How should a small helical protein cover a surface where oily side chains lie right beside charged ones? Burying the former releases water, while burying the latter is costly unless they find partners. The target here, a bacterial addiction module antidote protein of the HigA family, poses this question to a 65-residue minibinder.

Target sequence: MHNPPHPGELLHDLWLEPMGLSITAAAKHLHVSRKTLSEIVNGKAAISSEMAVRLELAFGKSAASWLAHQAEYDLWQLKSKRQDLDITRLAPVAA

Starting binder: PLSIEAIAKMTDEQMGQQIAEWLYRKMKVASEAERERILYKAAGPKHPMHRLIYSALQKILEERQ

The two are predicted to dock like this:
């Protein structure tokens, strides 16, 4: 995706709101604290592997898809900072 | 609001239709920029669930102009 939203935004806008689930009610169902879920929904925390499994069980979108979206988001956030890492590509060793 | 029990009984197609209906209602009162953002999120990453949501939403938009 080009400039992907945080996956927590998709969770909120595509699953929680359309189903009438408050963050409190969803967190209770997922067996996590409200704070934990709120931080994901607000883009302040990443979706962990365990959370991805909980979301798959609850909503049917695979854990792998949640994690892939998180990785794409994280990589997009680093796009403007790649030069600051100051890493040059290693030259192939001549045979 | 749907109960957890009702949500647990939904098929993926039913869930996709429910989400698309909600998004359509939201788009009816949204600005142009908000409508574009809703469509972008519905299209989402490649996954069968996003395909179900997006195709249902596009069908609603086509039928209800």
């Amino acid at each position: 995706m080009h400039n992907p939203p945080h996956p927590g935004e998709l969770l909120h806008d595509l699953w929680l709101e359309p189903m009438g689930l408050s963050i409190t009610a969803a967190a209770k169902h997922l067996h996590v604290s409200r704070k934990t879920l709120s931080e994901i929904v607000n883009g302040k925390a990443a979706i962990s592997s365990e959370m991805a499994v909980r979301l798959e069980l609850a909503f049917g979108k695979s854990a792998a898809s949640w994690l892939a979206h998180q990785a794409e988001y994280d990589l997009w956030q680093l796009k403007s900072k790649r030069q600051d890492l100051d890493i040059t590509r290693l030259a192939p060793v001549a045979a | 609001p749907l109960s957890i029990e009702a949500i647990a009984k939904m098929t993926d197609e039913q869930m996709g239709q429910q989400i698309a209906e909600w998004l359509y209602r939201k788009m009816k009162v949204a600005s142009e920029a908000e409508r574009e953002r809703i469509l972008y999120k519905a299209a989402g990453p490649k996954h069968p669930m996003h395909r179900l949501i997006y195709s249902a939403l596009q069908k609603i938009l086509e039928e209800r102009q």

All structures and binding changes below are computed, and none is confirmed by measurement. Each trial makes substitutions in the incumbent, the best binder so far, and is judged against it.

Problem 1. Is binding to the target diminished in the A8L variant?

Solution. Yes, predicted binding is diminished. Binder Ala8, in helix 1, has no lasting contact with the target, whereas leucine reaches target His29. That added contact does not explain the decline.

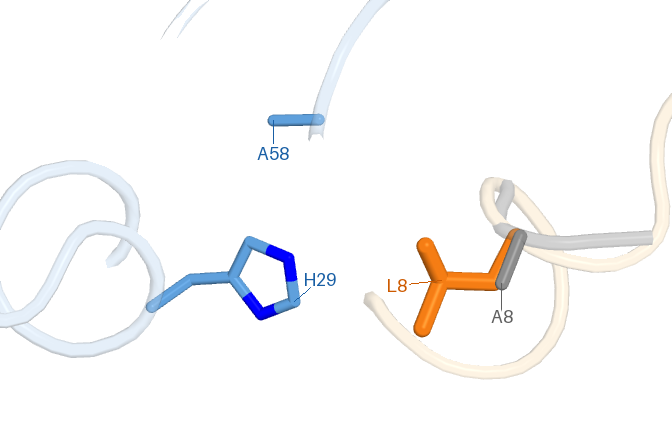
A8L near target His29 and Ala58, with the old side chain gray, the new one orange and target residues blue. The close-ups each come from a single predicted structure, whose polar contacts are dashed; only those that persist from model to model count as bonds in the text.

Problem 2. Does H47R give better affinity than the incumbent has?

Solution. No, computed affinity is poorer. Binder His47, in a loop, rests against target Lys61 and Ser65 and hydrogen-bonds to both the backbone and side chain of target Ser62. Arginine keeps only the Ser65 contact, probably because it is too long to fit this polar niche.

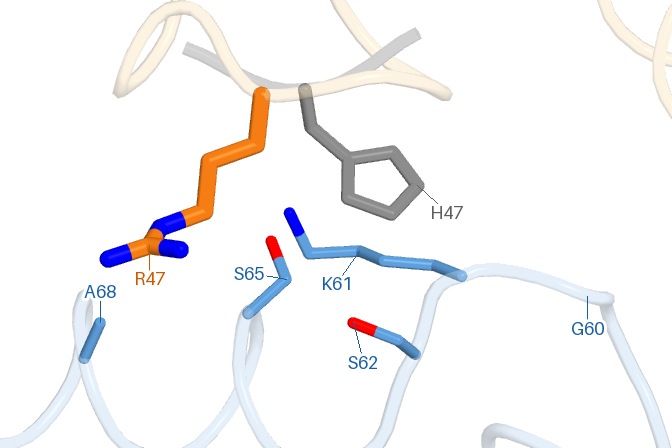
H47R with target Lys61, Ser62 and Ser65.

Problem 3. Would the K41R variant lose grip on the target?

Solution. Yes, its grip is expected to loosen. Binder Lys41, in helix 3, forms salt bridges with target Glu9 and Asp13. Arginine keeps the charge but bridges only to Glu9, suggesting that the shape of the charged group matters too.

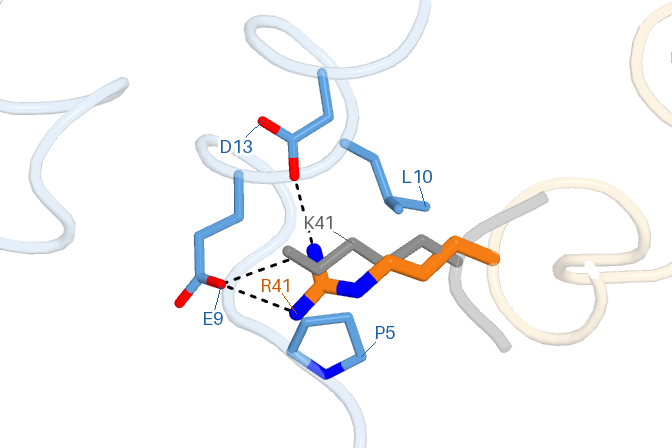
K41R with target Pro5, Glu9, Leu10 and Asp13.

Problem 4. Is P1N any reason to worry about binding?

Solution. No, modelled binding is about the same, and the incumbent stays. The binder's terminal Pro1 only grazes target Met19 and Gly20, and asparagine grazes Gly20, so little seems to depend on this position.

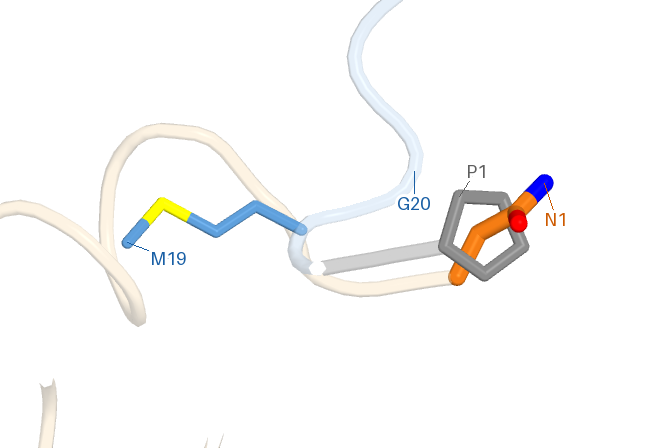
P1N beside target Met19 and Gly20.

Problem 5. Does W22F diminish binding?

Solution. No, predicted binding is enhanced, and W22F is carried forward. In binder helix 2, tryptophan and phenylalanine both lie against target Glu17 and Pro18. The smaller ring may settle there more easily, though the unchanged contacts leave the reason open.

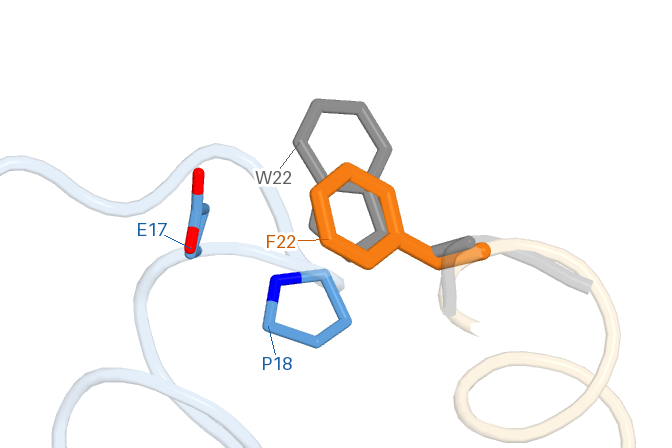
W22F against target Glu17 and Pro18.

Problem 6. Does L2P/H47D improve on the incumbent's affinity?

Solution. Yes, computed affinity is better, and both substitutions are kept. Proline, lacking an amide hydrogen, gives up the backbone hydrogen bond between binder Leu2 and target Met19. Aspartate preserves histidine's contacts with target Lys61, Ser62 and Ser65, while binder Met49 gains contact with target Gly60 and Lys61. A negative charge near that lysine may help, but neither substitution can be credited alone.

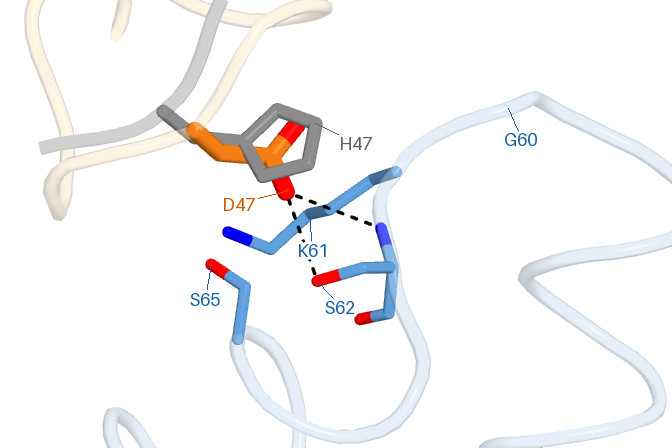
H47D among target Gly60, Lys61, Ser62 and Ser65.

Problem 7. If the Y40W variant were made, would its grip loosen?

Solution. No, its predicted grip stays about the same, so tyrosine remains. Binder Tyr40, in helix 3, hydrogen-bonds to the backbone of target His2. Tryptophan trades that bond for broader contact with target Met1, Asn3, Pro4 and Pro5, and the effects appear to cancel.

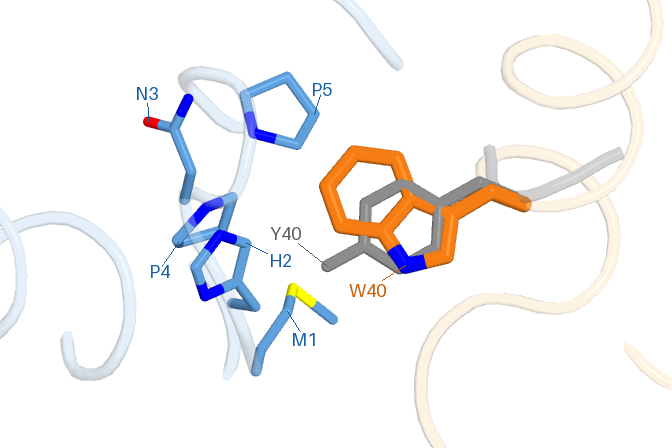
Y40W along target Met1 through Pro5.

Problem 8. Should K41E/A42Y raise concern about binding?

Solution. Yes, binding is predicted to worsen greatly. Glutamate loses the salt bridges from binder Lys41 to target Glu9 and Asp13 and brings a like charge toward them. Next door, the new tyrosine meets target Leu10 and Leu14. Charge reversal is a plausible cause, although the tyrosine's bulk could also contribute.

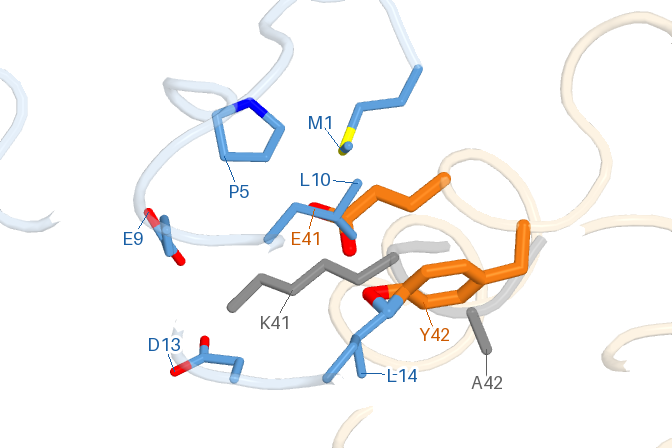
K41E/A42Y with target Glu9, Leu10, Asp13 and Leu14.

Problem 9. Is binding reduced in the M15V variant?

Solution. Yes, modelled binding is reduced. Binder Met15 extends from helix 2 to target Met19 and Phe59. The shorter, branched valine only brushes Met19, and binder Ile7 and Ile19 also lose nonpolar contacts. This patch seems to need methionine's reach.

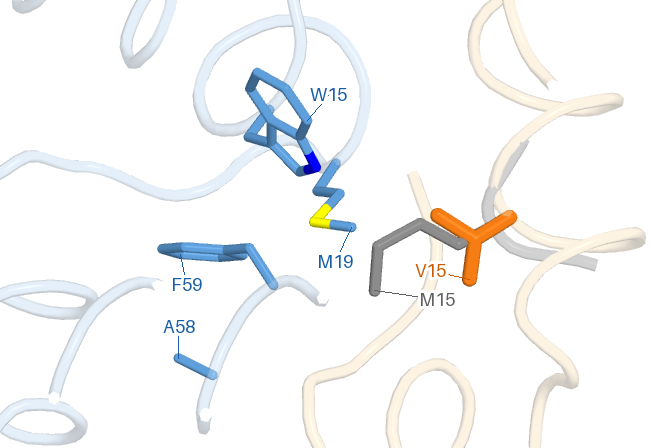
M15V facing target Trp15, Met19 and Phe59.

Problem 10. Does D47L bring better affinity than the incumbent's?

Solution. No, predicted affinity is far poorer. Leucine touches target Ser65 and His69, but the hydrogen bonds from binder Asp47 to target Ser62 vanish, along with its contact with target Lys61. A hydrocarbon side chain cannot supply those bonds, which probably accounts for the loss.

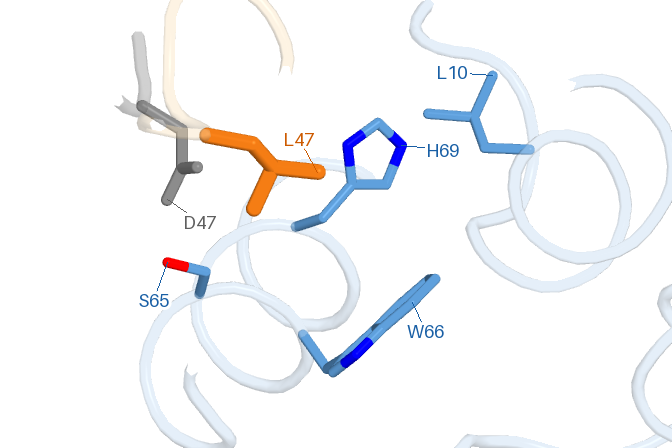
D47L near target Ser65, Trp66 and His69, with the old binder laid onto the new pose.

Problem 11. Would A42V cost the binder some grip?

Solution. No, its grip is expected to tighten, and A42V joins the incumbent. Alanine and valine at this helix 3 position both merely skim target Leu14. Elsewhere, binder Tyr40 regains contact with target Met1, while binder Ile53 leaves target Trp15. Valine may fill space better, but the contacts offer no clear explanation.

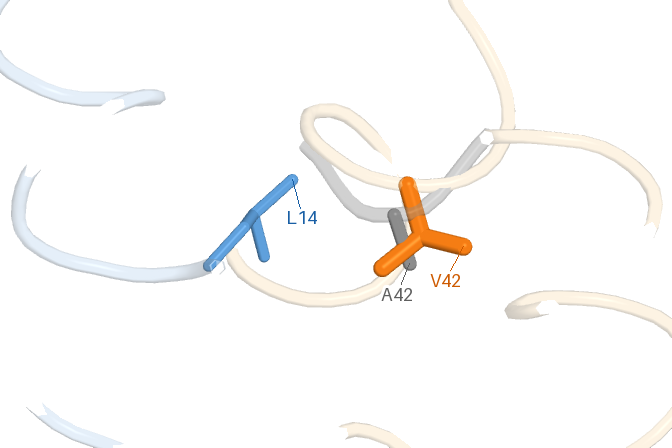
A42V beside target Leu14.

Problem 12. Is there cause to worry about binding with P2L/D47H?

Solution. Yes, computed binding is much worse. Restoring binder Leu2 recovers the backbone bond to target Met19, but His47 in the binder now bonds only to the backbone of target Ser62. Binder Met49 also leaves target Gly60 and Lys61. This reversal supports the earlier pair without separating its members.

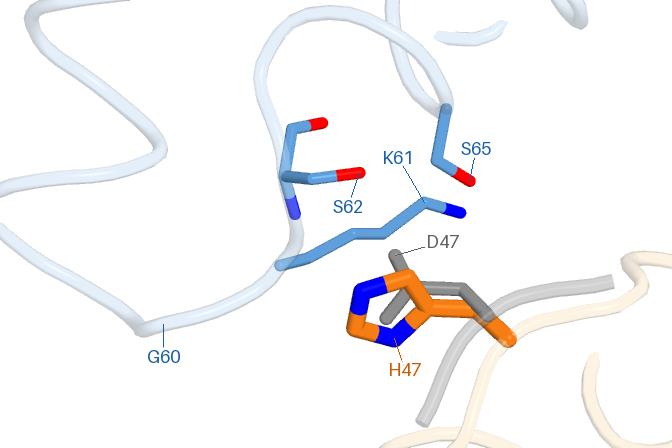
D47H with target Gly60, Lys61, Ser62 and Ser65.

Problem 13. Is binding diminished by L23W?

Solution. Yes, predicted binding falls sharply. Binder Leu23, in helix 2, sits against target Leu14. Tryptophan instead contacts target Asp13 and hydrogen-bonds to its backbone. The large ring probably cannot fit where leucine does, and the new bond seems a poor exchange for that nonpolar contact.

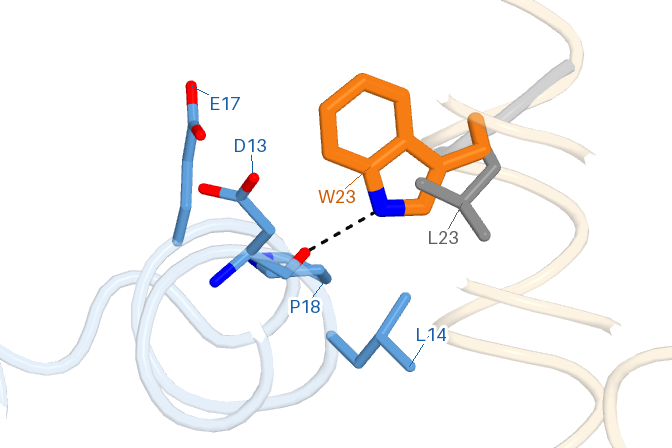
L23W near target Asp13, Leu14 and Glu17.

Problem 14. Does K41M give this binder better affinity?

Solution. No, modelled affinity is poorer. Methionine lies along target Leu10, Asp13 and Leu14 but cannot form lysine's salt bridges. Binder Arg37 takes up bridges to target Glu9 and Asp13, apparently without making up the difference, so the source of the positive charge seems to matter.

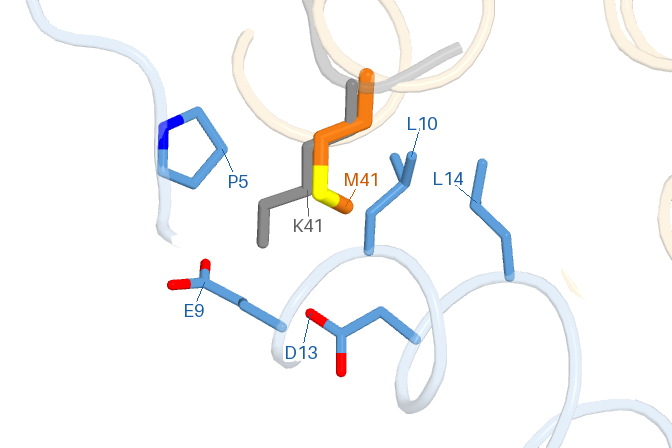
K41M with target Glu9, Leu10, Asp13 and Leu14.

Problem 15. Would the D47T variant lose grip on the target?

Solution. Yes, its predicted grip loosens greatly. Threonine is small and polar, yet it misses aspartate's hydrogen bonds to target Ser62 and scarcely reaches target Lys61 and Ser65. Polarity alone appears insufficient in this binder loop.

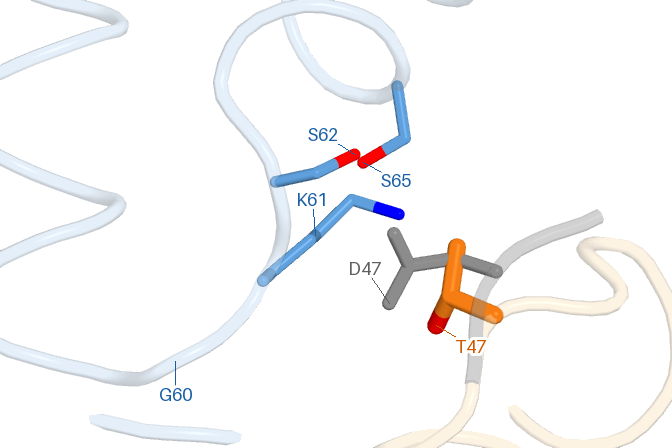
D47T beside target Lys61, Ser62 and Ser65.

Problem 16. Should G44A/P45S prompt concern about binding?

Solution. No, the pair seems to leave computed binding alone, and it is not adopted. At the end of helix 3, binder Ala44 meets target Met1 and Leu10, where glycine only grazed Met1. In the following loop, serine swaps proline's contact with target Met1 for a hydrogen bond to target Lys61. The new contacts bring no evident net gain.

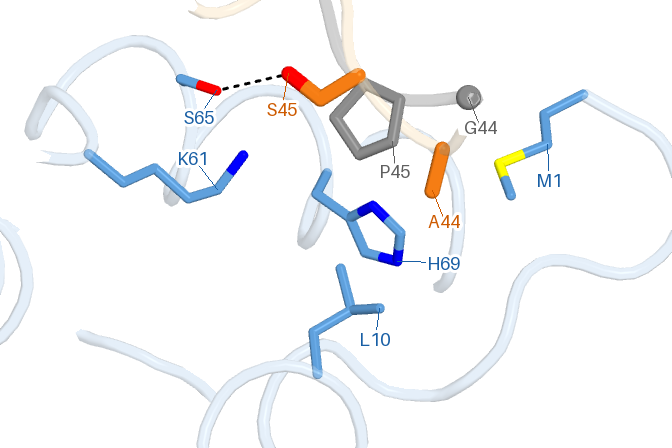
G44A/P45S with target Met1, Leu10 and Lys61.

Problem 17. Is binding lessened in the F22L/R37D variant?

Solution. Yes, predicted binding is far weaker. In the incumbent, binder Phe22 covers target Glu17 and Pro18, while binder Arg37, in helix 3, has no stable partner. The variant cannot be placed reliably on the target, so its contacts are unknown. Losing the ring or adding an acid near an acidic surface could be responsible.

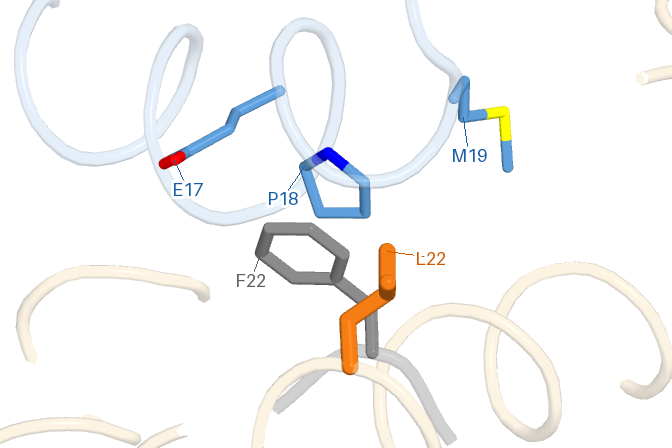
F22L near target Glu17, Pro18 and Met19, with the variant laid onto the earlier design's pose.

Problem 18. Does D47H/H50Y surpass the incumbent in affinity?

Solution. No, computed affinity is much poorer. In binder helix 4, Tyr50 keeps histidine's hydrogen bond to target Lys61 and adds contacts with target Leu10, Leu14 and Trp15. Binder His47, however, lacks aspartate's bonds to target Ser62. That loss may outweigh the extra packing, though the tyrosine is not tested alone.

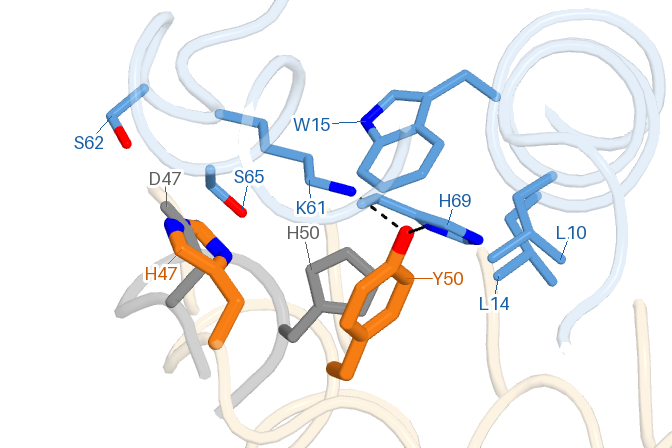
D47H/H50Y with target Leu14, Trp15, Lys61 and Ser62.

Problem 19. If the D47M variant were made, would its grip slacken?

Solution. Yes, its grip is predicted to loosen greatly. Methionine retains contact with target Ser65 but loses aspartate's hold on target Lys61 and Ser62. As with leucine, nonpolar bulk seems unable to replace the hydrogen bonds.

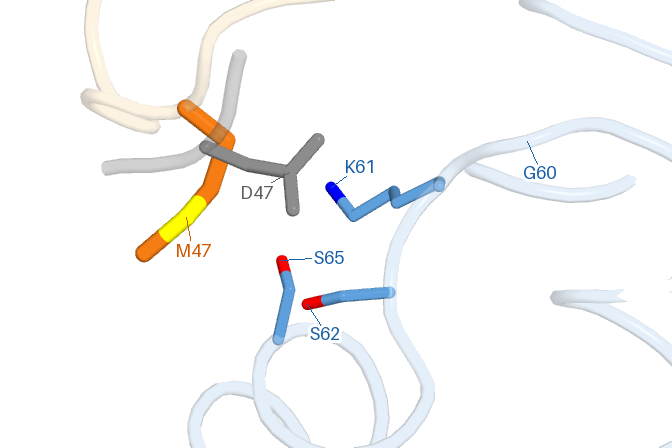
D47M among target Gly60, Lys61, Ser62 and Ser65.

The best design overall carries L2P/W22F/A42V/H47D. It is predicted to bind far better than the starting binder, and its interface is modelled with confidence.

Final binder: PPSIEAIAKMTDEQMGQQIAEFLYRKMKVASEAERERILYKVAGPKDPMHRLIYSALQKILEERQ

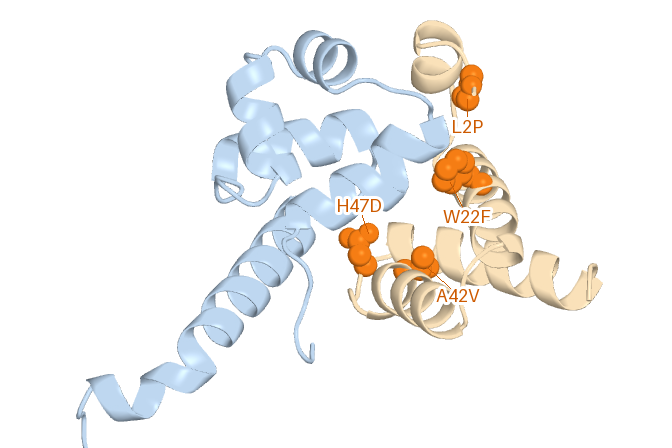
The final complex, with the target pale blue, the binder pale orange and side chains that differ from the start as orange spheres.

The predictions favor a nonpolar core bordered by precisely placed charges. In the core, binder Ile7, Met15, Ile19 and Leu23 cover the target patch around Leu14, Trp15, Met19 and Phe59. Binder position 15 favors a long side chain, position 23 leucine over tryptophan, and position 22 phenylalanine over tryptophan against target Glu17 and Pro18. Valine is preferred to alanine at binder position 42.

Around the core, binder Lys41 pairs with target Glu9 and Asp13, and binder Asp47, adopted together with Pro2, hydrogen-bonds to target Ser62. Binder Lys26 and His50 add links to target Glu17 and Lys61, respectively, though neither is tested in isolation. The predictions argue against replacing binder Lys41, even with arginine, and against any side chain at position 47 that gives up the hydrogen bonds. They also give no reason to add bulk merely to touch more of the target.